# Redesigning an antibody Fv against a halobacterial plasmid stabilization protein

The target is a plasmid stabilization protein from Halobacteria: MNRSRTTRRVLLAGGAAAFGAAIAGCTGDSDSGSGSGSGDDNAVMAGTRNQPTAFVPEELEVSAGTTVTWEWGTDNHNIHVQNQPEGADWPGESEVFNEGHEYSYTFEIPGTYEYICQPHASRGMAGAIVVEE

The starting Fv, numbered sequentially along each chain: VH: EVQLQESGPSLVKPSQTLSLTCSVTGDSVTSKFWSWIRKFPGNKLEYMGYIRRSGKTYYHPSLKSRISITRDTSKNQYYLQLNSVTTEDTATYYCASRSGDVWGAGTTVTVSS VL: DIVLTQSPATLSVTPGDSVSLSCRASQSIDKALHWYQQKSHESPRLLIKYASYSMSGIPSRFSGSGSGTDFTLSINSVETEDFGMYFCQQRKSDPFTFGGGTKLEIK

Predicted complex (target, then binder):
């Protein structure tokens, strides 16, 4: 059942916040340039405690040349590509992994990349990366 | 549980601007890509456009010169504005998540003198 | 724009019949096709994502198949609650486009 999808509203979703918040003290003079959230905007959770069968954020926008990082926050996920721009060769992360796994990919070709988690596809676990020029 | 509700006028005169509101509950208007879709008489569906999490928009090319999609994060709402309407813009208008998982109930707008 | 052609435009059936609804794309869209049901006075309901992945809560009598340009929504043993409109939607590229719909009605 995909009832946990509706709790995605708590999405603090803009939220890659876990990354951003962790960095707050590391720059030393963060009050002058504390907008260092670009790395936070390039991350997707494969499952979270509140949304164990969702990609969070479900849809992410990045510039061409950006590396996106997925972190497994819960068990039993993969990244199975469903759609990508002509000429792109994103393989996804076809093997199933559990909490703590990390995967990255650098998107060069502009367009929309759509993917699912095969173990949780019937629960609506799907996501998209929109790559701009 | 995410819910979407359209609101706005049911009747608009030709050459005027159609303005609709989508109220989002159970989710943040900045957490997803949110879209407007309309269904014409005769059951033809048209994907009008969407607003991204960043606030950038995509518009159907045929509407680009007269459509605007905006949002207000403090009210948790997003909006459709369609300028210079004609009788051909008579349709039922839906707000929906871009994924298609969640739709509003729809609001029927008639464009007539 | 990618054009989706749904056929037939209308299917008249008796409850208990099994049916197939066709959606054909003007160019390959891989598996980037969604199926929606819309009953009278209701909003569209997403049935199938990406050609074959049924959404939670959708009866098992609904299934989707296809890839490339030819896609099928199958309903085994139609029930009276299934009557209404069915739309396919391509998600390969913006603008997303819908098929013209198939009306499933009682014979």
């Amino acid at each position: 059942m995909n009832r946990s999808r509706t709790t995605r509203r708590v999405l603090l979703a803009g939220g890659a916040a876990a990354f951003g918040a962790a960095i707050a003290g590391c720059t030393g003079d963060s009050d002058s340039g504390s907008g260092s959230g670009s790395g936070d905007d390039n991350a997707v959770m494969a499952g979270t405690r509140n949304q164990p069968t969702a990609f969070v954020p479900e849809e992410l926008e990045v510039s061409a040349g950006t590396t996106v990082t997925w972190e497994w926050g819960t068990d039993n996920h993969n990244i199975h590509v469903q759609n990508q721009p002509e000429g792109a060769d994103w393989p996804g992360e076809s093997e199933v992994f559990n909490e703590g796994h990390e995967y990255s990919y650098t998107f060069e070709i502009p367009g929309t990349y759509e993917y699912i988690c095969q173990p949780h596809a019937s629960r609506g676990m799907a996501g998209a990366i929109v790559v701009e020029e | 549980e995410v819910q979407l509700q359209e609101s706005g006028p049911s009747l608009v005169k030709p050459s005027q601007t159609l303005s609709l509101t989508c109220s989002v509950t159970g989710d943040s208007v900045t957490s997803k890509f949110w879209s407007w879709i309309r269904k014409f008489p005769g059951n033809k569906l048209e994907y009008m456009g969407y607003i991204r999490r960043s606030g950038k928009t995509y518009y159907h090319p045929s509407l680009k010169s007269r459509i605007s999609i905006t949002r207000d994060t403090s009210k948790n709402q997003y909006y459709l504005q369609l300028n210079s309407v004609t009788t051909e813009d008579t349709a039922t208008y839906y707000c929906a998540s871009r994924s298609g998982d969640v739709w509003g109930a729809g609001t029927t707008v008639t464009v007539s003198s | 724009d990618i054009v989706l052609t749904q056929s037939p435009a209308t299917l008249s059936v008796t409850p208990g019949d099994s049916v197939s609804l066709s959606c054909r794309a003007s160019q390959s869209i891989d598996k980037a096709l969604h199926w929606y049901q819309q009953k009278s006075h209701e909003s569209p309901r997403l049935l199938i994502k990406y050609a074959s992945y049924s959404m939670s809560g959708i009866p098992s009598r609904f299934s989707g198949s296809g890839s490339g340009t030819d896609f099928t929504l199958s309903i085994n043993s139609v029930e009276t609650e299934d009557f209404g409109m069915y739309f396919c939607q391509q998600r390969k590229s913006d603008p997303f486009t819908f098929g013209g719909g198939t009306k499933l009605e009682i014979k």

All structures and binding outcomes here come from computation, not experiment.

## Step 1: heavy Gly26 and Arg53

The variant with serine in place of heavy Gly26 and threonine in place of heavy Arg53 is predicted to be a poorer binder than the starting baseline. Position 26 makes no steady contact either way. Arg53 rests against target Pro57 and hydrogen-bonds to the Glu59 backbone, whereas threonine only grazes Glu59, so lost reach is the likely cost. Neither replacement is kept.

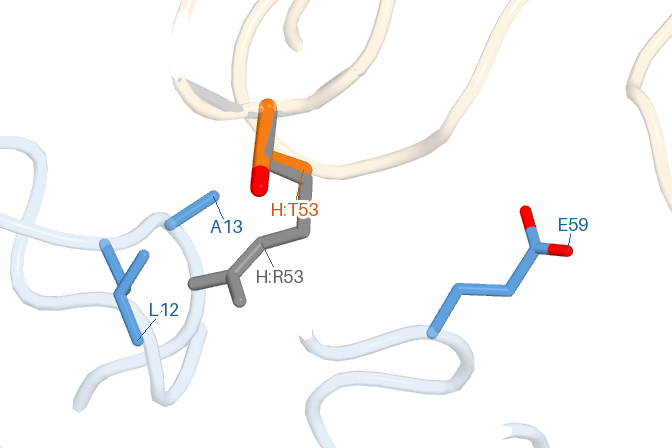
Threonine (orange) in place of heavy Arg53 (gray) near target Leu12, Ala13 and Glu59 (blue), with the old binder overlaid on the new pose. Dashes in these pictures mark polar contacts in a single prediction; some don't hold up in repeat predictions, and the text doesn't count them.

## Step 2: heavy Ser99 and light Arg91

Judged against the baseline, phenylalanine in place of heavy Ser99 with tyrosine in place of light Arg91 greatly diminishes predicted binding. Ser99 only brushes target Glu58 and Glu59, while Arg91 forms a salt bridge with target Glu114 and a backbone hydrogen bond to Asn83. The variant cannot be placed reliably, so either ring could be responsible. Both are dropped.

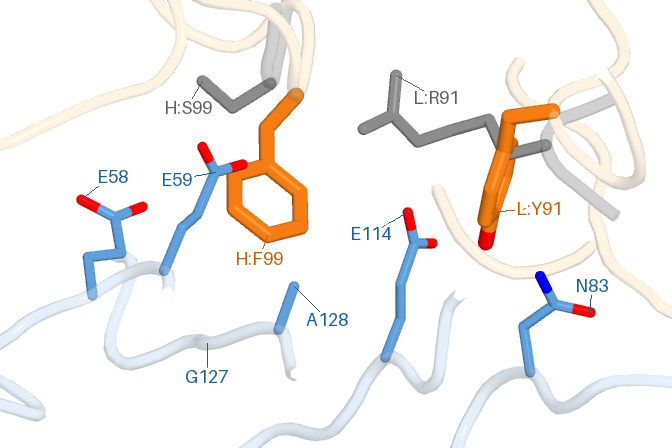
Phenylalanine in place of heavy Ser99 and tyrosine in place of light Arg91, near target Glu58, Glu59, Asn83 and Glu114.

## Step 3: heavy Ser99 and light Ser54

With threonine in place of heavy Ser99 and tryptophan in place of light Ser54, the Fv is expected to bind less tightly. Both positions only skim the target before and after. Light Tyr50 loses its hydrogen bond to target Glu114, suggesting an indirect effect. The baseline stands.

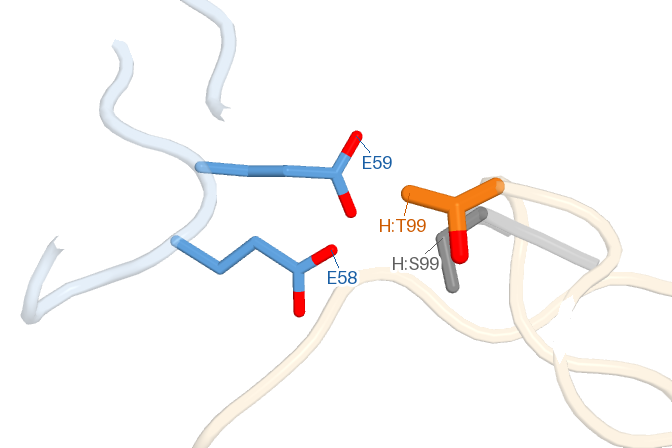
Threonine in place of heavy Ser99, near target Glu58 and Glu59.

## Step 4: heavy Ser31 and light Tyr53

According to the model, threonine in place of heavy Ser31 with serine in place of light Tyr53 sharply decreases binding. Ser31 hardly meets the target, but Tyr53 covers target Ile116 and Ala121. Uncovering that hydrophobic patch is a plausible cause, though there is no dependable pose to check. Neither is kept.

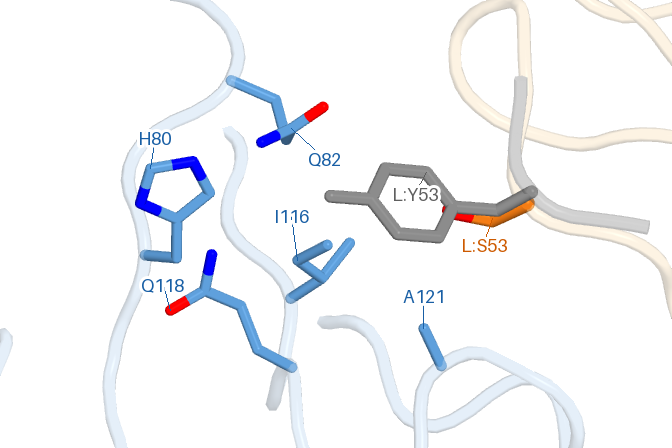
Serine in place of light Tyr53, near target Ile116 and Ala121.

## Step 5: heavy Lys56 and Asp101

Taken as a pair, histidine in place of heavy Lys56 and serine in place of heavy Asp101 are predicted to disfavor binding. Lysine's salt bridge to target Glu61 becomes a hydrogen bond, while serine removes a negative charge near target Glu58. Any relief from repulsion apparently falls short, and the pair is dropped.

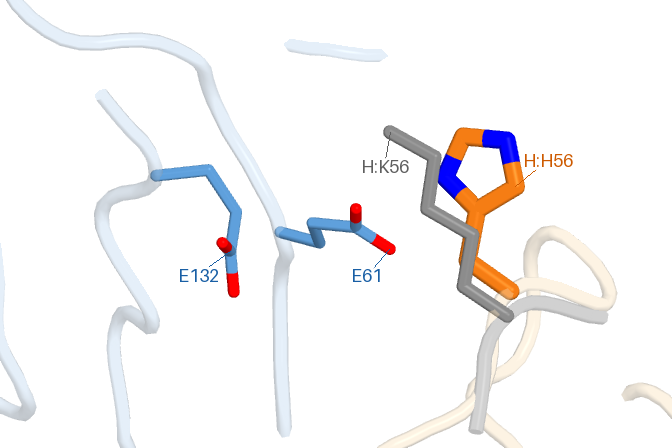
Histidine in place of heavy Lys56, near target Glu61 and Glu132.

## Step 6: heavy Arg98 and light Ser54

With tryptophan in place of heavy Arg98 and arginine in place of light Ser54, predicted binding goes up substantially. Tryptophan gives up the salt bridge to target Glu59 but still lies against it, and spreads over Thr112, Glu114 and Ala128. Light position 54 stays peripheral. Elsewhere, heavy Lys32 gains a salt bridge to target Glu58, and light Lys92 loses a hydrogen bond to target Asn83.

A broad ring covering the target's strands probably explains the gain, although the replacements are not tested separately. Both enter the baseline.

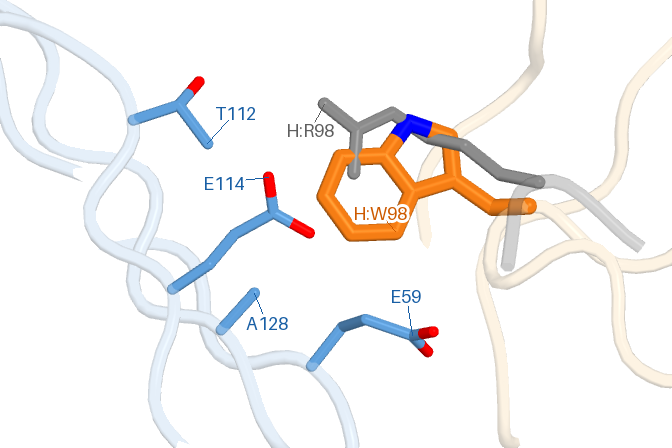
Tryptophan in place of heavy Arg98, near target Glu59, Thr112, Glu114 and Ala128.

## Step 7: heavy Ser54 and light Tyr53

The variant with valine in place of heavy Ser54 and glutamate in place of light Tyr53 is modelled as a much weaker binder. Valine cannot keep serine's hydrogen bond to target Glu61. Glutamate bonds to target Gln82 but abandons nonpolar Ile116 and Ala121. The pose shifts, and light Ser56 and Lys92 lose backbone hydrogen bonds. Both replacements are discarded.

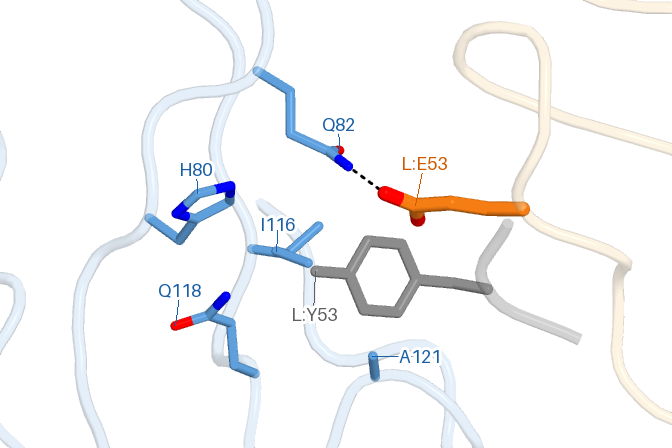
Glutamate in place of light Tyr53, near target Gln82, Ile116 and Ala121.

## Step 8: heavy Arg53 and light Arg91

Against the baseline, glycine in place of heavy Arg53 with tyrosine in place of light Arg91 gives far weaker computed binding. Glycine removes the side chain lying on target Pro57, and tyrosine removes the charge paired with target Glu114. Either could matter, but no trustworthy pose emerges. The baseline stands.

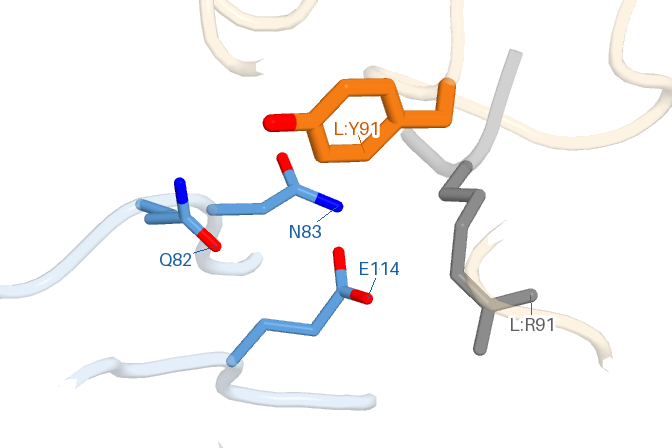
Tyrosine in place of light Arg91, near target Gln82, Asn83 and Glu114.

## Step 9: light Tyr50 and Ser56

With histidine in place of light Tyr50 and leucine in place of light Ser56, the Fv is predicted to bind about as tightly. Histidine stays against target Gln82 and Glu114 but loses Ile116 and the Glu114 hydrogen bond. Leucine keeps the backbone bond to target Ser122 and adds contact with Arg123. Gains and losses may cancel, and neither is carried forward.

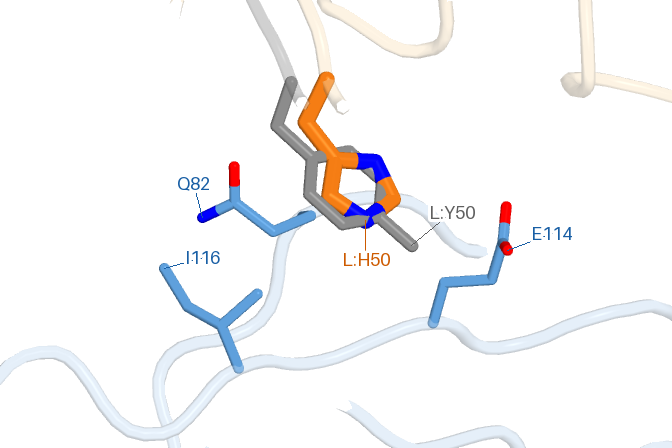
Histidine in place of light Tyr50, near target Gln82, Glu114 and Ile116.

## Step 10: heavy Phe33 and light Tyr50

In the model, tyrosine in place of heavy Phe33 with arginine in place of light Tyr50 decreases binding severely. Phe33 sits on target Glu59 and Val130, and Tyr50 on target Gln82, Glu114 and Ile116. Arginine might seem suited to a nearby glutamate, but without a reliable pose the cause remains open. Both are dropped.

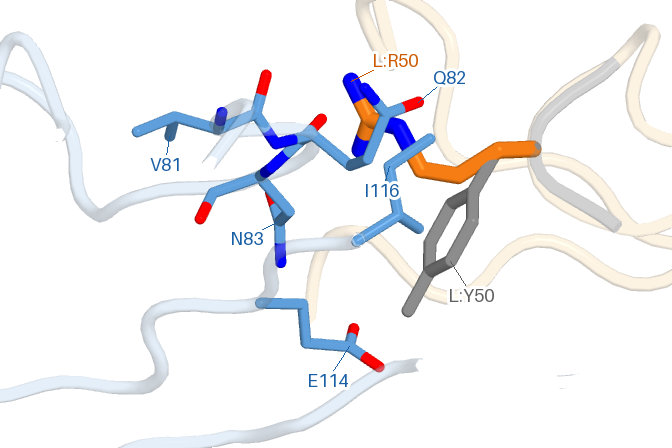
Arginine in place of light Tyr50, overlaid on the earlier pose near target Gln82, Glu114 and Ile116.

## Step 11: heavy Asp101 and light Ser56

Taken together, glutamate in place of heavy Asp101 and tyrosine in place of light Ser56 appear neutral for predicted binding. Glutamate leaves the same charge near target Glu58, and the bond from position 56 to target Ser122 uses only backbone atoms, so it survives. The baseline is unchanged.

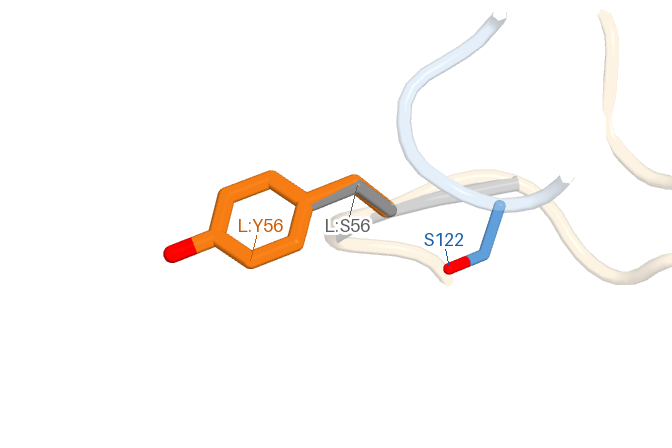
Tyrosine in place of light Ser56 near target Ser122, with the old binder overlaid on the new pose.

## Step 12: heavy Phe33 and Trp98

With glutamate in place of heavy Phe33 and tyrosine in place of heavy Trp98, computed binding falls steeply. Both original rings lie against target Glu59. The variant's pose is uncertain, but glutamate probably meets repulsion there, and tyrosine may cover less than tryptophan. Neither is kept.

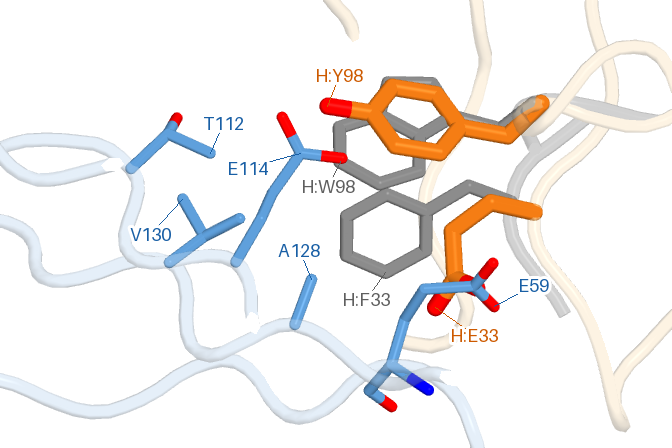
Glutamate in place of heavy Phe33 and tyrosine in place of heavy Trp98, overlaid on the earlier pose near target Glu59, Ala128 and Val130.

## Step 13: light Ala32 and Tyr50

The variant with isoleucine in place of light Ala32 and leucine in place of light Tyr50 is predicted to be a far poorer binder. Isoleucine adds target Gln82 to alanine's Asn83 contact. Leucine retains Gln82 but loses Glu114 and Ile116, and light Arg91 loses its salt bridge. A branched side chain seems a poor substitute for the flat ring. Both are discarded.

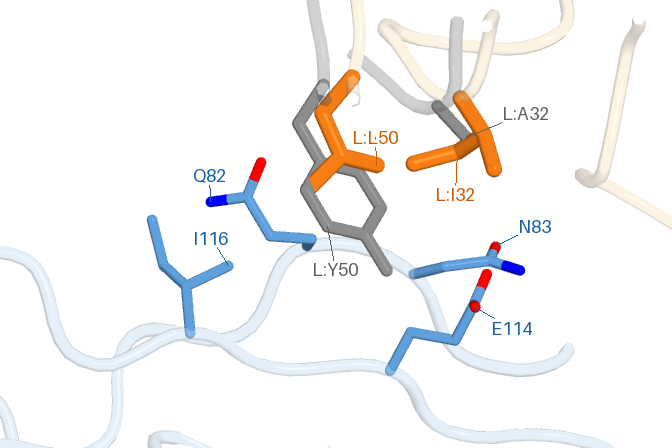
Isoleucine in place of light Ala32 and leucine in place of light Tyr50, near target Gln82, Asn83, Glu114 and Ile116.

## Step 14: heavy Ser99 and light Ser52

Judged against the baseline, glutamine in place of heavy Ser99 with glutamate in place of light Ser52 improves predicted binding. The longer glutamine settles against target Glu58, which serine only brushes, while position 52 has no steady contact either way. Target Glu61 gains contact with heavy Phe33 and hydrogen bonds from the heavy Arg53 and Ser54 backbones, but loses its salt bridge to heavy Lys56. A snugger heavy-chain fit may be the reason. Both join the baseline.

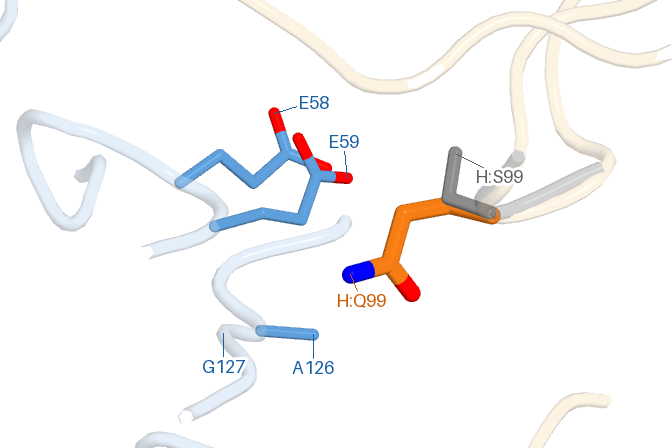
Glutamine in place of heavy Ser99, near target Glu58 and Glu59.

## Step 15: light Ala32

With asparagine in place of light Ala32, the Fv is expected to bind more tightly. Both side chains rest on target Asn83. Meanwhile, target Glu114 loses its packing with light Tyr50 and its salt bridge to light Arg91, and light Lys92 loses its bond to the target Gln84 backbone. These contacts do not explain the gain. Asparagine is carried forward.

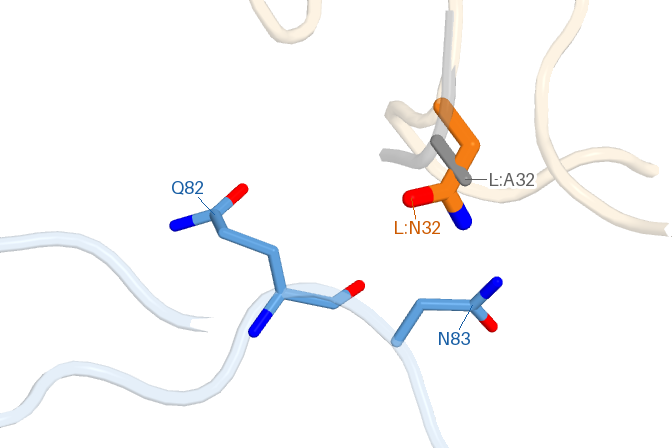
Asparagine in place of light Ala32, near target Gln82 and Asn83.

## Step 16: light Tyr50

According to the model, threonine in place of light Tyr50 decreases binding. Threonine keeps target Gln82 but loses Ile116 and the Glu114 hydrogen bond, although the light Arg91 salt bridge returns. Since the histidine variant tolerates similar losses, the ring itself may be what counts. Tyrosine stays.

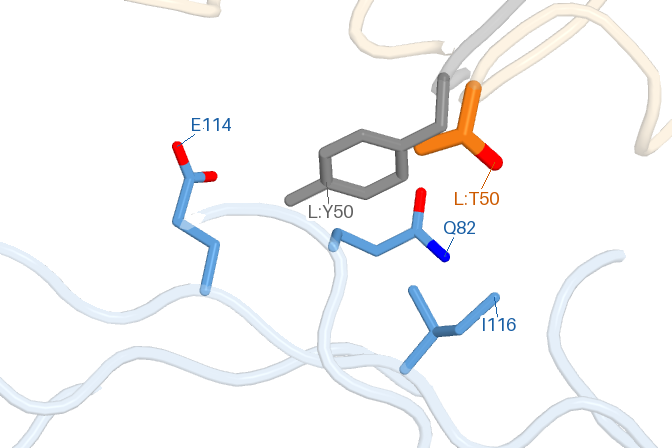
Threonine in place of light Tyr50, near target Gln82, Glu114 and Ile116.

## Step 17: heavy Phe33 and Ser54

Together, tryptophan in place of heavy Phe33 and asparagine in place of heavy Ser54 are predicted to be roughly binding-neutral. Tryptophan adds target Thr112, Ala128 and a hydrogen bond to Glu61. Asparagine trades serine's hydrogen bonding with Glu61 for Glu132. Heavy Trp98 loses its packing on target Glu59, so contact may simply be redistributed. Neither is kept.

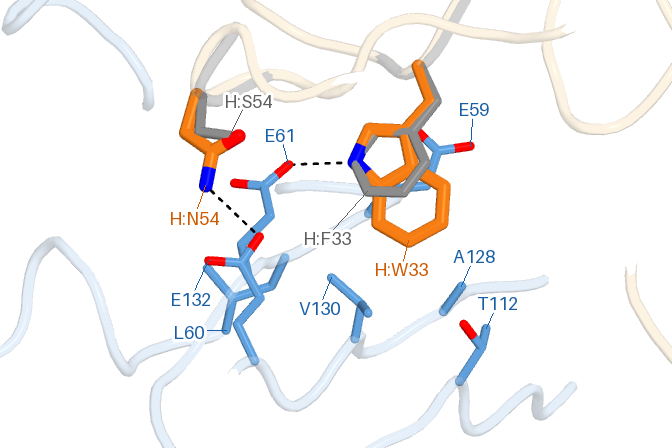
Tryptophan in place of heavy Phe33 and asparagine in place of heavy Ser54 near target Glu61, Thr112, Ala128 and Glu132, with the old binder overlaid on the new pose.

## What this target wants

The best design comes from step 15, carries heavy Trp98 and Gln99 with light Asn32, Glu52 and Arg54, and is predicted to bind far better than the start: VH: EVQLQESGPSLVKPSQTLSLTCSVTGDSVTSKFWSWIRKFPGNKLEYMGYIRRSGKTYYHPSLKSRISITRDTSKNQYYLQLNSVTTEDTATYYCASWQGDVWGAGTTVTVSS VL: DIVLTQSPATLSVTPGDSVSLSCRASQSIDKNLHWYQQKSHESPRLLIKYAEYRMSGIPSRFSGSGSGTDFTLSINSVETEDFGMYFCQQRKSDPFTFGGGTKLEIK

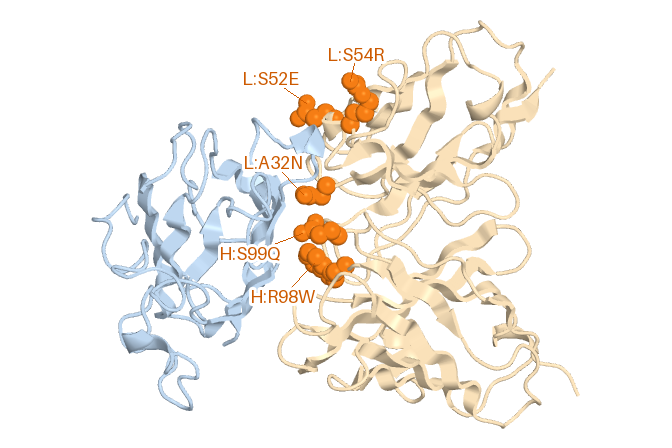
The final complex, with the target pale blue, the binder pale orange and the changed side chains as orange spheres.

The predictions favor aromatic cover on this acidic surface: heavy Phe33 and Trp98 over target Glu59, Ala128 and Val130, and light Tyr50 and Tyr53 around target Ile116. Around those rings, they favor long heavy Arg53 by target Pro57, hydrogen-bonding heavy Ser54 by target Glu61, and amides at heavy 99 and light 32. Of the retained replacements, only light Asn32 is shown to help by itself.

The predictions disfavor non-aromatic residues at light 50 and 53, short ones at heavy 53, an acid at heavy 33 and tyrosine at light 91, though most of that evidence comes from pairs. Individual salt bridges look negotiable, since every improving step gives one up.